Side-chain changes in a minibinder against a HigA family antidote protein

The site on this target, a HigA family addiction module antidote protein from Enterobacterales, poses a mixed chemical problem. Aliphatic and aromatic side chains lie close to acidic, basic and polar ones, and a binder has to accommodate them all on one surface. Every structure and binding effect described here is computed, not measured.

Target sequence: MRQAIVSHPGVMVSNILEDLGVGVRQFAKNIGVAPATVSRFLSGKTALTPALAIRLSAALGSNPAFWMRLQTNYDLRQLEDEIDTSGIVLYGDRNETPQATSKH

Starting minibinder, 83 residues: SNNQSPIDQLFEAFMFLMEHPKGQATKALRLFTLRDKPEPTKEENEEMLEFIEEFKKIFEKDEKKLNFLKLVYEEVEKKLAEQ

Co-folded model of the target and the binder:
Amino acid sequence: MRQAIVSHPGVMVSNILEDLGVGVRQFAKNIGVAPATVSRFLSGKTALTPALAIRLSAALGSNPAFWMRLQTNYDLRQLEDEIDTSGIVLYGDRNETPQATSKH
Amino acid sequence: SNNQSPIDQLFEAFMFLMEHPKGQATKALRLFTLRDKPEPTKEENEEMLEFIEEFKKIFEKDEKKLNFLKLVYEEVEKKLAEQ
């Protein structure tokens, strides 16, 4: 499967705000969050938190789980190539060959 | 394996649509919102078909994204036939 590069959720929200003609300060006021907090999120410097997901859902639609899935997908895609799991053994995997066991 | 579920593939297509500028992000969000609704009305299903047709023109040479849009289209058509 070809690995897709995904944007930070802040890019998607920035595009939505641009479509709506809504500025950062106006948006921050509407959702009850400091403008600096919104700016850091929109620029990709901070994560989409559950609290922000609830506020985004109320202002932009969908549901908080959708917004959280955007962040989860972003986080996983950033780390999947960096974390080597090849040596991790799945618990309960009957097909794994155990190390030689001691006889006693 | 590399195979994703149809729902994961649709989510990826919607993320892609939301990343693209020029007035498409709010339409993409609306489409995903309606698609995720358990019982869209007939009017909402018709709205979804209209957005899908518009997005097909945007992705006219991207077979992966067109295949995802086709899956959404068929799902909505099935729901409309049941209404």

Each candidate is made from and compared with the reference, meaning the best design so far. Target residues are labelled as such, and all others belong to the binder.

(1) The first candidate changes L to I at position 29 and F to M at position 32, both in helix 2. L29 rests against target L60 and W67, while F32 has no consistent contact. Computationally, this binder compares favorably with the starting design, and it becomes the reference. I29 meets target I16, G61 and W67, and M32 reaches target S62 and F66, although T26 loses its backbone hydrogen bond to target D19. The reshaped nonpolar surface may fit better, but neither change can be credited alone.

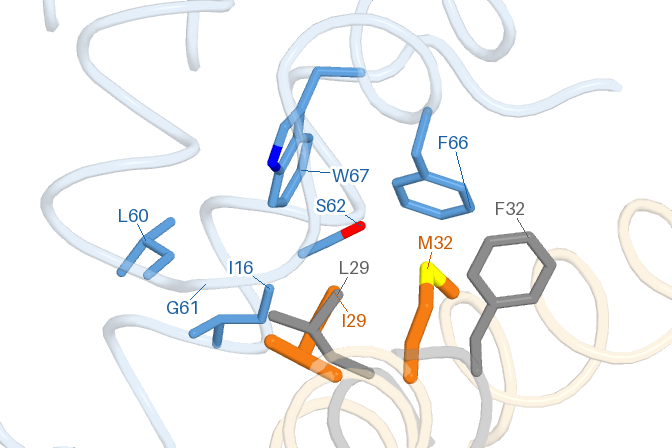
L to I at position 29 and F to M at position 32, with old side chains gray, new ones orange, and target residues including I16, S62, F66 and W67 blue. The close-ups each come from a single predicted structure, whose polar contacts are dashed; a bond that most other predictions lack is treated as absent in the text.

(2) Helix 1 receives F to E at position 16 and M to R at position 18. F16 has no stable target partner; M18 contacts target M12, F66 and W67 and makes a backbone hydrogen bond to target N15. Predicted binding shows a loss relative to the reference. No reliable bound arrangement emerges. Placing arginine in a hydrophobic patch is a plausible cost, though E16 may also contribute.

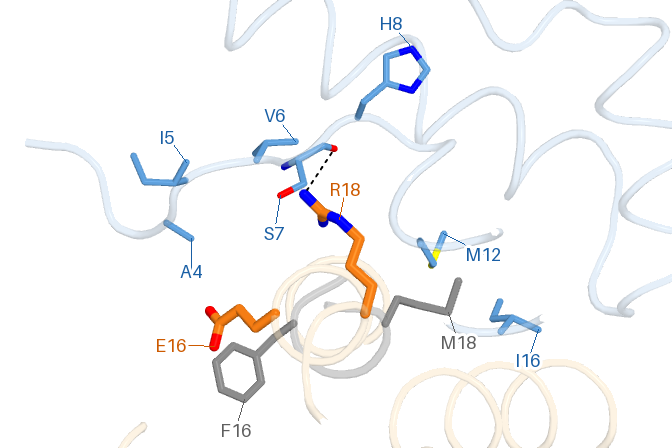
M to R at position 18 and F to E at position 16, with target S7, M12 and I16.

(3) This candidate pairs E to Q at position 12 in helix 1 with M to W at position 32. E12 forms a salt bridge with target R77, and M32 lies against target S62 and F66. The binder is expected to bind less tightly. Q12 only grazes target N73, while W32 hydrogen bonds to target S62 and still meets target F66. The lost charge pair or the bulky indole may outweigh new backbone hydrogen bonds from A25 and T26 to target D19.

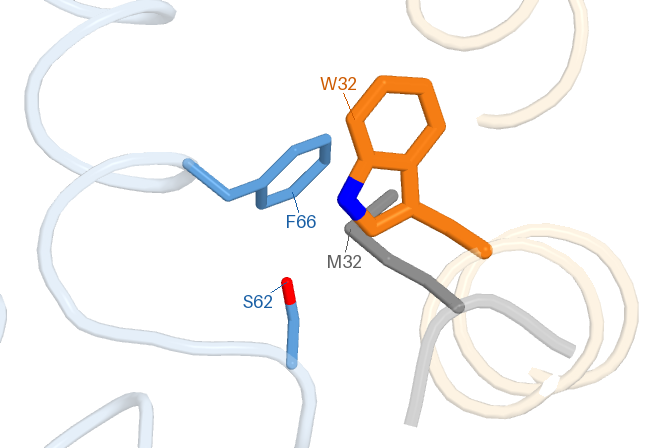
M to W at position 32, with target S62 and F66.

(4) The change is E to A at position 19 in helix 1, where glutamate hydrogen bonds to target S7 and contacts target M12. The modelled complex seems about as tightly bound, and the reference stays. A19 merely brushes target S7, M12 and N15. The glutamate's hydrogen bonds apparently bring little net benefit, perhaps because water competes for them.

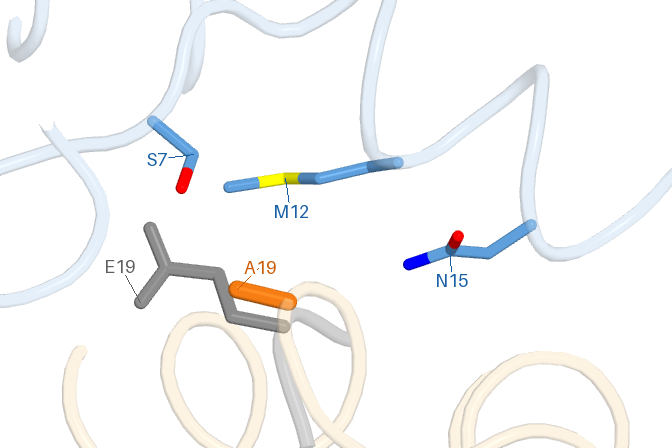
E to A at position 19, with target S7, M12 and N15.

(5) M to Q at position 15 alters a helix 1 residue lying against target M12, L70 and N73. The change leaves the predicted stability of the complex essentially unchanged and is not kept. Q15 still meets target M12 and L70 and hydrogen bonds to target N73, which F11 no longer touches. Glutamine's similar length may let it trade some packing for a polar bond.

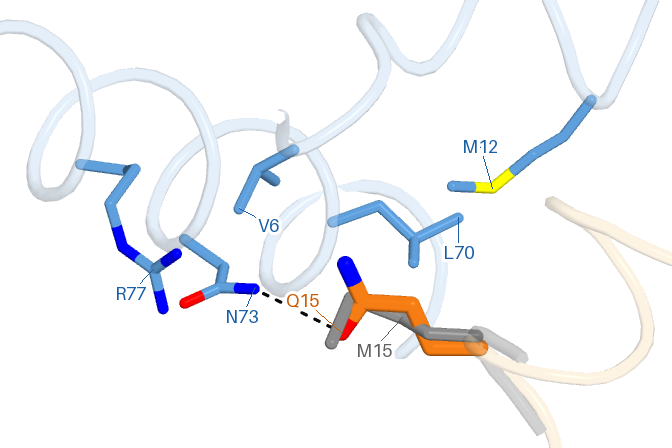
M to Q at position 15, with target M12, L70 and N73.

(6) T to A at position 26 shortens a helix 2 side chain that contacts target D19 and L20. In the computation, this candidate binds more favorably than the reference and replaces it. A26 keeps both contacts, and both A25 and A26 gain backbone hydrogen bonds to target D19. A small, helix-favoring residue probably lets the backbone approach the carboxylate more easily.

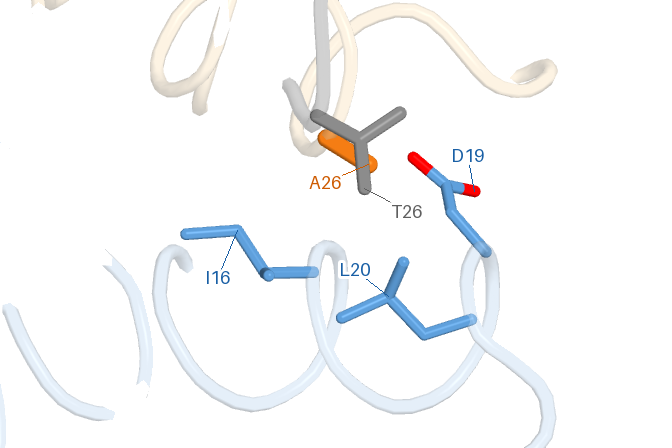
T to A at position 26, with target I16, D19 and L20.

(7) G to S at position 23 falls in the loop before helix 2, where glycine lightly touches target D19. The computed result is a loss of binding relative to the reference. S23 makes the same marginal contact, so the contacts do not explain this. The loop may need a backbone shape that glycine adopts more readily.

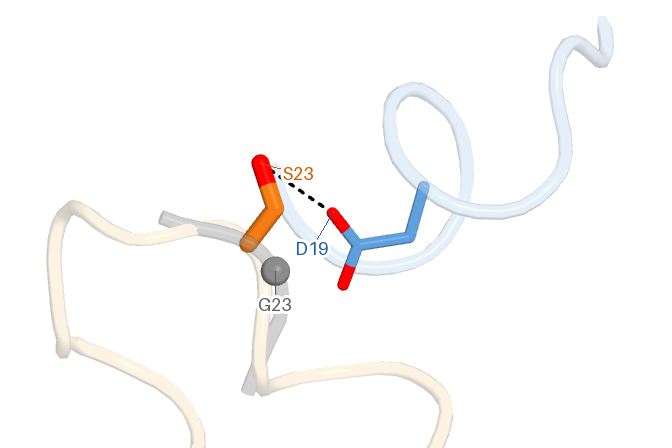
G to S at position 23, with target D19.

(8) E to A at position 12 accompanies A to L at position 25 in helix 2. E12 pairs with target R77; A25 sits against target N15 and I16, its backbone bonded to target D19. The binder is expected to bind far less tightly. It cannot be placed on the target with confidence. Leucine may crowd a close approach while alanine forfeits the salt bridge, but the effects cannot be separated.

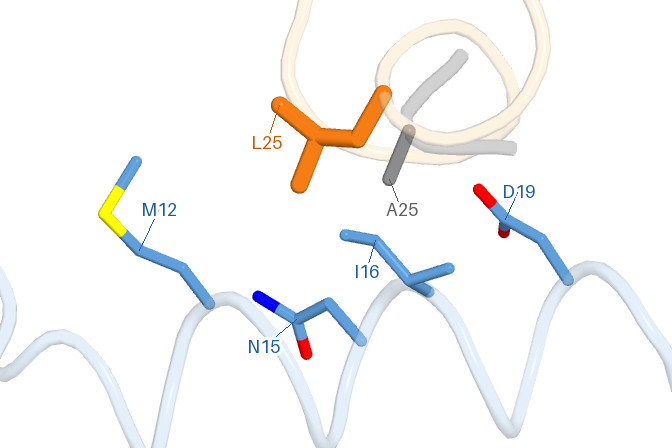
A to L at position 25, with target M12, N15, I16 and D19.

(9) This candidate combines M to V at position 18, E to L at position 19 and I to Y at position 29. M18 contacts target M12, N15, F66 and L70; E19 contacts target S7 and M12; I29 contacts target I16, S62, F66 and W67. The modelled complex seems much more loosely bound. Its geometry is uncertain, so new contacts cannot be assigned. Valine may be too short or tyrosine too large, and a cost from leucine is not excluded.

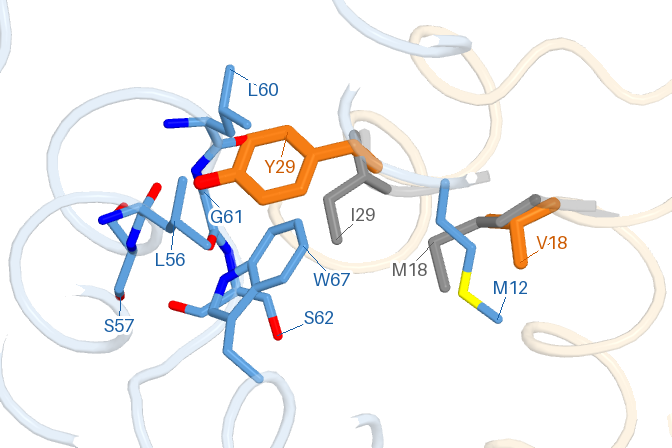
I to Y at position 29 and M to V at position 18, overlaid on the reference pose, with target M12, L60, S62 and W67.

(10) F to M at position 14 replaces a helix 1 residue that has no persistent target contact. The change is predicted to stabilize the complex, and this candidate becomes the reference. M14 reaches target F66, suggesting that a flexible nonpolar chain can settle against the ring where rigid phenylalanine does not.

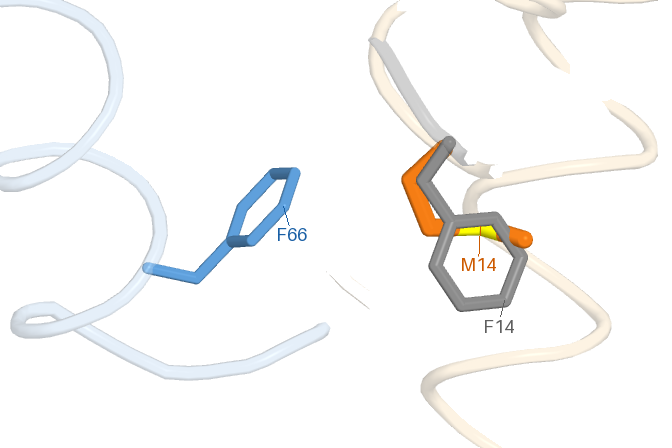
F to M at position 14, with target F66.

(11) I to E at position 7 affects a helix 1 residue that just grazes target R69. Computationally, the candidate binds comparably to the reference, which is retained. E7 also only grazes the arginine. No salt bridge forms despite the opposite charges, probably because this position is too peripheral.

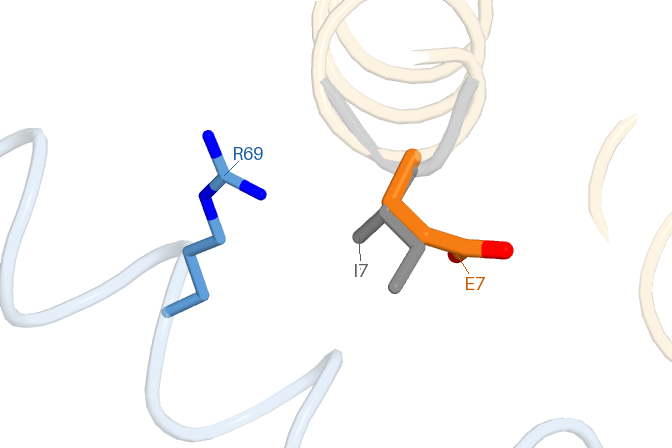
I to E at position 7, with target R69.

(12) F to D at position 11 replaces a helix 1 ring that lies against target F66, R69, L70 and N73. Predicted binding to the target falls below that of the reference. D11 forms a salt bridge with target R69 but gives up the ring's packing, and M14, M15 and M18 also lose contacts, although M15 gains target F66. The charge pair seems insufficient to replace broad nonpolar coverage.

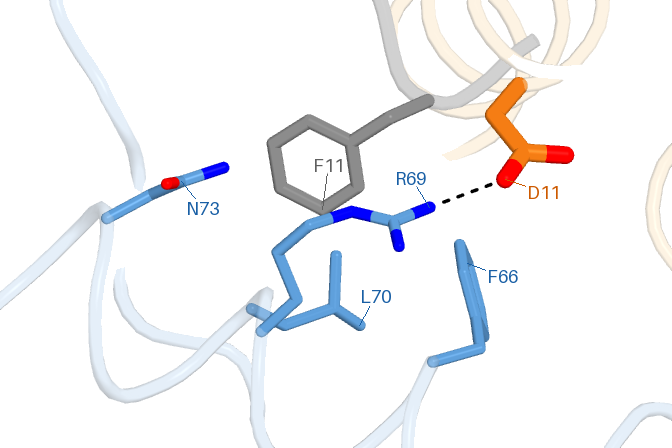
F to D at position 11, with target F66, R69, L70 and N73.

(13) The change is M to F at position 18, where methionine lies against target M12, F66 and L70. The binder is expected to bind less tightly. F18 meets target M12, I16 and F66 and keeps the backbone bond to target N15, but I29 loses target I16, S62 and F66. The ring may displace I29 from their shared patch, a cost that a regained salt bridge between E12 and target R77 apparently does not repay.

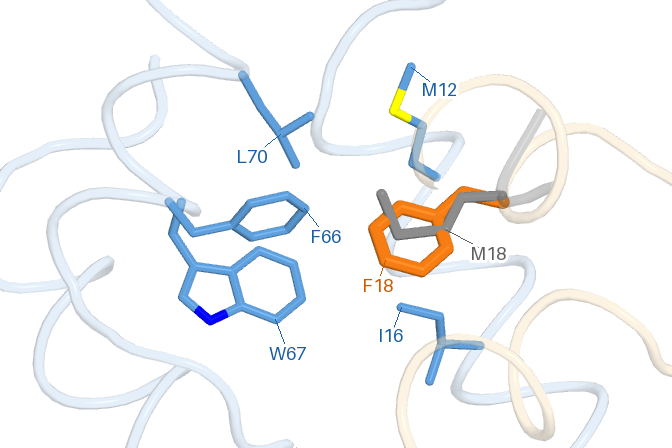
M to F at position 18, with target M12, I16, F66, W67 and L70.

(14) T to H at position 33 alters a helix 2 residue that contacts target G61 and hydrogen bonds to the backbone of target S62. The computed complex seems about as tightly bound, so the reference stands. H33 preserves both interactions, which likely explains the tolerance. Nearby, D36 gains a hydrogen bond to target N63 and I29 loses target S62.

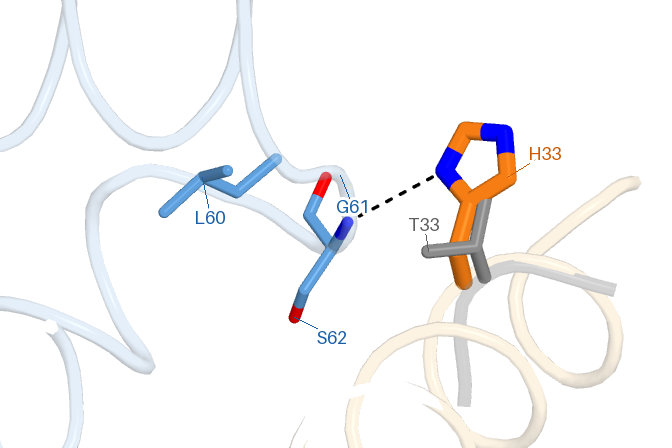
T to H at position 33, with target L60, G61 and S62.

(15) This candidate carries I to K at position 7, F to W at position 11 and A to N at position 26. I7 brushes target R69, F11 covers target F66, R69, L70 and N73, and A26 sits against target D19 and L20. Together the changes are predicted to destabilize the complex greatly. K7 has no lasting contact, W11 keeps the same partners, and N26 loses both close packing and the backbone bond to target D19. Crowding at position 26 is a plausible cause, but the larger ring or charge repulsion near target R69 could contribute.

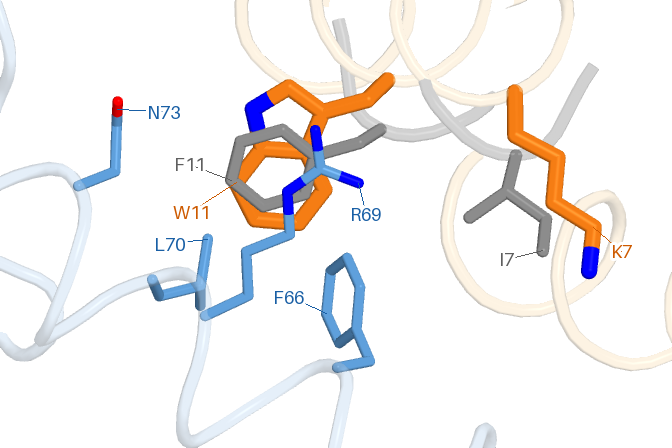
F to W at position 11 and I to K at position 7, with target F66, R69, L70 and N73.

(16) This candidate carries I to E at position 7, E to A at position 19 and F to V at position 68. I7 brushes target R69, E19 contacts target S7 and M12, and F68 in helix 4 has no regular target contact. Computationally, it binds more favorably than the reference, and all three changes are kept. E7 remains marginal and V68 stays off the interface, while A19 meets target M12 and makes a backbone hydrogen bond to target N15. E12, M18 and D36 gain target R77, W67 and N63, respectively; M14, M18 and I29 lose target F66, L70 and S62. The first two changes are neutral in earlier candidates and the third is never tested alone, so the gain may reflect internal repacking or the combination.

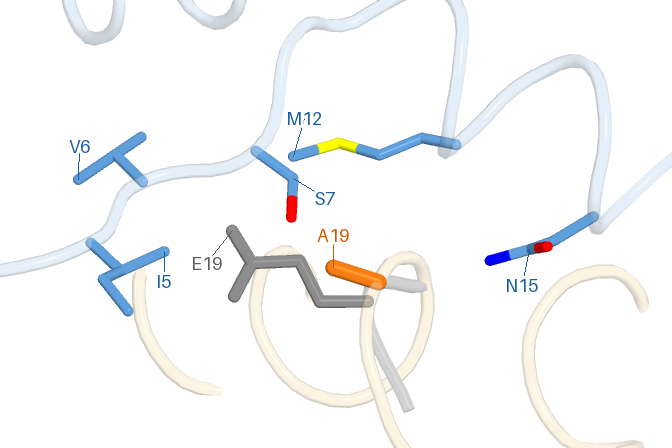
E to A at position 19, with target S7, M12 and N15.

(17) Helix 1 receives D to Q at position 8 and M to I at position 18. D8 forms a salt bridge with target R69, and M18 rests against target M12, F66 and W67. Computed binding shows a loss relative to the reference. Q8 offers target R69 only a hydrogen bond, I18 exchanges target W67 for target I16, and E12 loses its bridge to target R77. Weaker charge pairing, the branched side chain or both may be responsible.

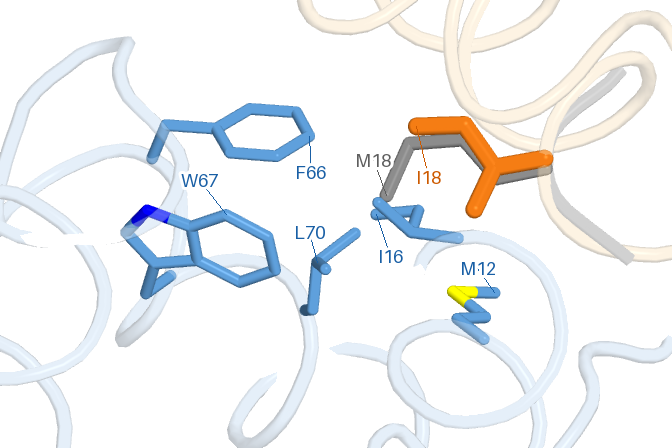
M to I at position 18, with target M12, I16, F66 and W67.

(18) A to S at position 26 adds a hydroxyl where alanine contacts target D19 and L20. The binder is expected to bind about as tightly, and alanine is retained. S26 keeps the packing and backbone bond and adds a side-chain hydrogen bond to target D19. Serine seems small enough to fit, though its new bond may only offset the cost of shedding water.

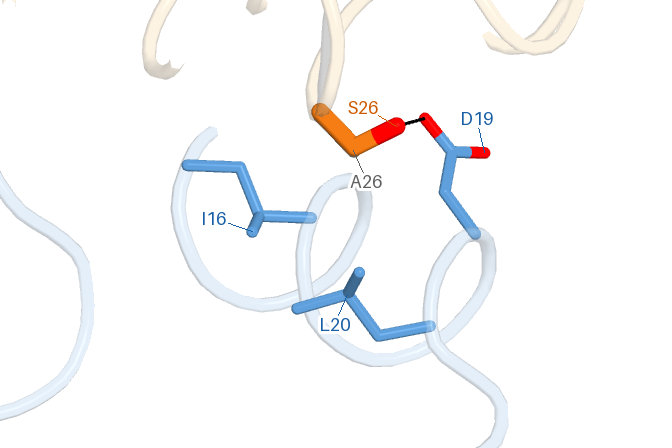
A to S at position 26, with target I16, D19 and L20.

The best design overall is candidate 16, which is predicted to bind far better than the start and has a confidently modelled interface. It differs from the start by carrying E7, M14, A19, A26, I29, M32 and V68.

Final sequence: SNNQSPEDQLFEAMMFLMAHPKGQAAKAIRLMTLRDKPEPTKEENEEMLEFIEEFKKIFEKDEKKLNVLKLVYEEVEKKLAEQ

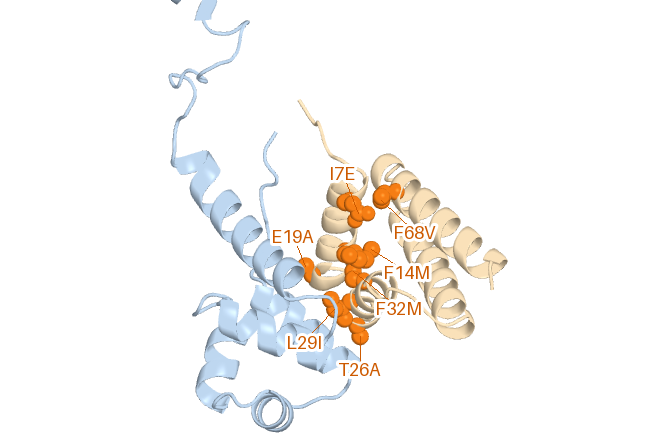
The whole final complex, with the target pale blue, the binder pale orange and side chains that differ from the start as orange spheres.

The predictions favor a nonpolar face built from helices 1 and 2. An aromatic ring at position 11, a flexible methionine at 18, and isoleucine and methionine at 29 and 32 together cover target M12, I16, F66, W67 and L70. Position 15 accepts methionine or glutamine. Methionine is preferred to phenylalanine at 14, although its target contact does not persist in the final design.

Near target D19, the predictions favor small residues that let the backbone make hydrogen bonds: glycine at 23, alanine at 25, and alanine or serine at 26. Acidic residues at 8 and 12 pair with target R69 and R77, though the evidence for them, as for A25, comes from combined changes. Threonine or histidine at 33 and aspartate at 36 supply hydrogen bonds to the loop holding target S62 and N63, and alanine suffices at 19.

The changes to avoid on direct evidence are aspartate at 11, phenylalanine at 18 and serine at 23. Combined changes also caution against charged or branched residues at 18, added bulk at 25, 26, 29 or 32, and removal of the acids at 8 and 12. An extra side-chain hydrogen bond, as at 15 or 26, does not by itself improve predicted binding.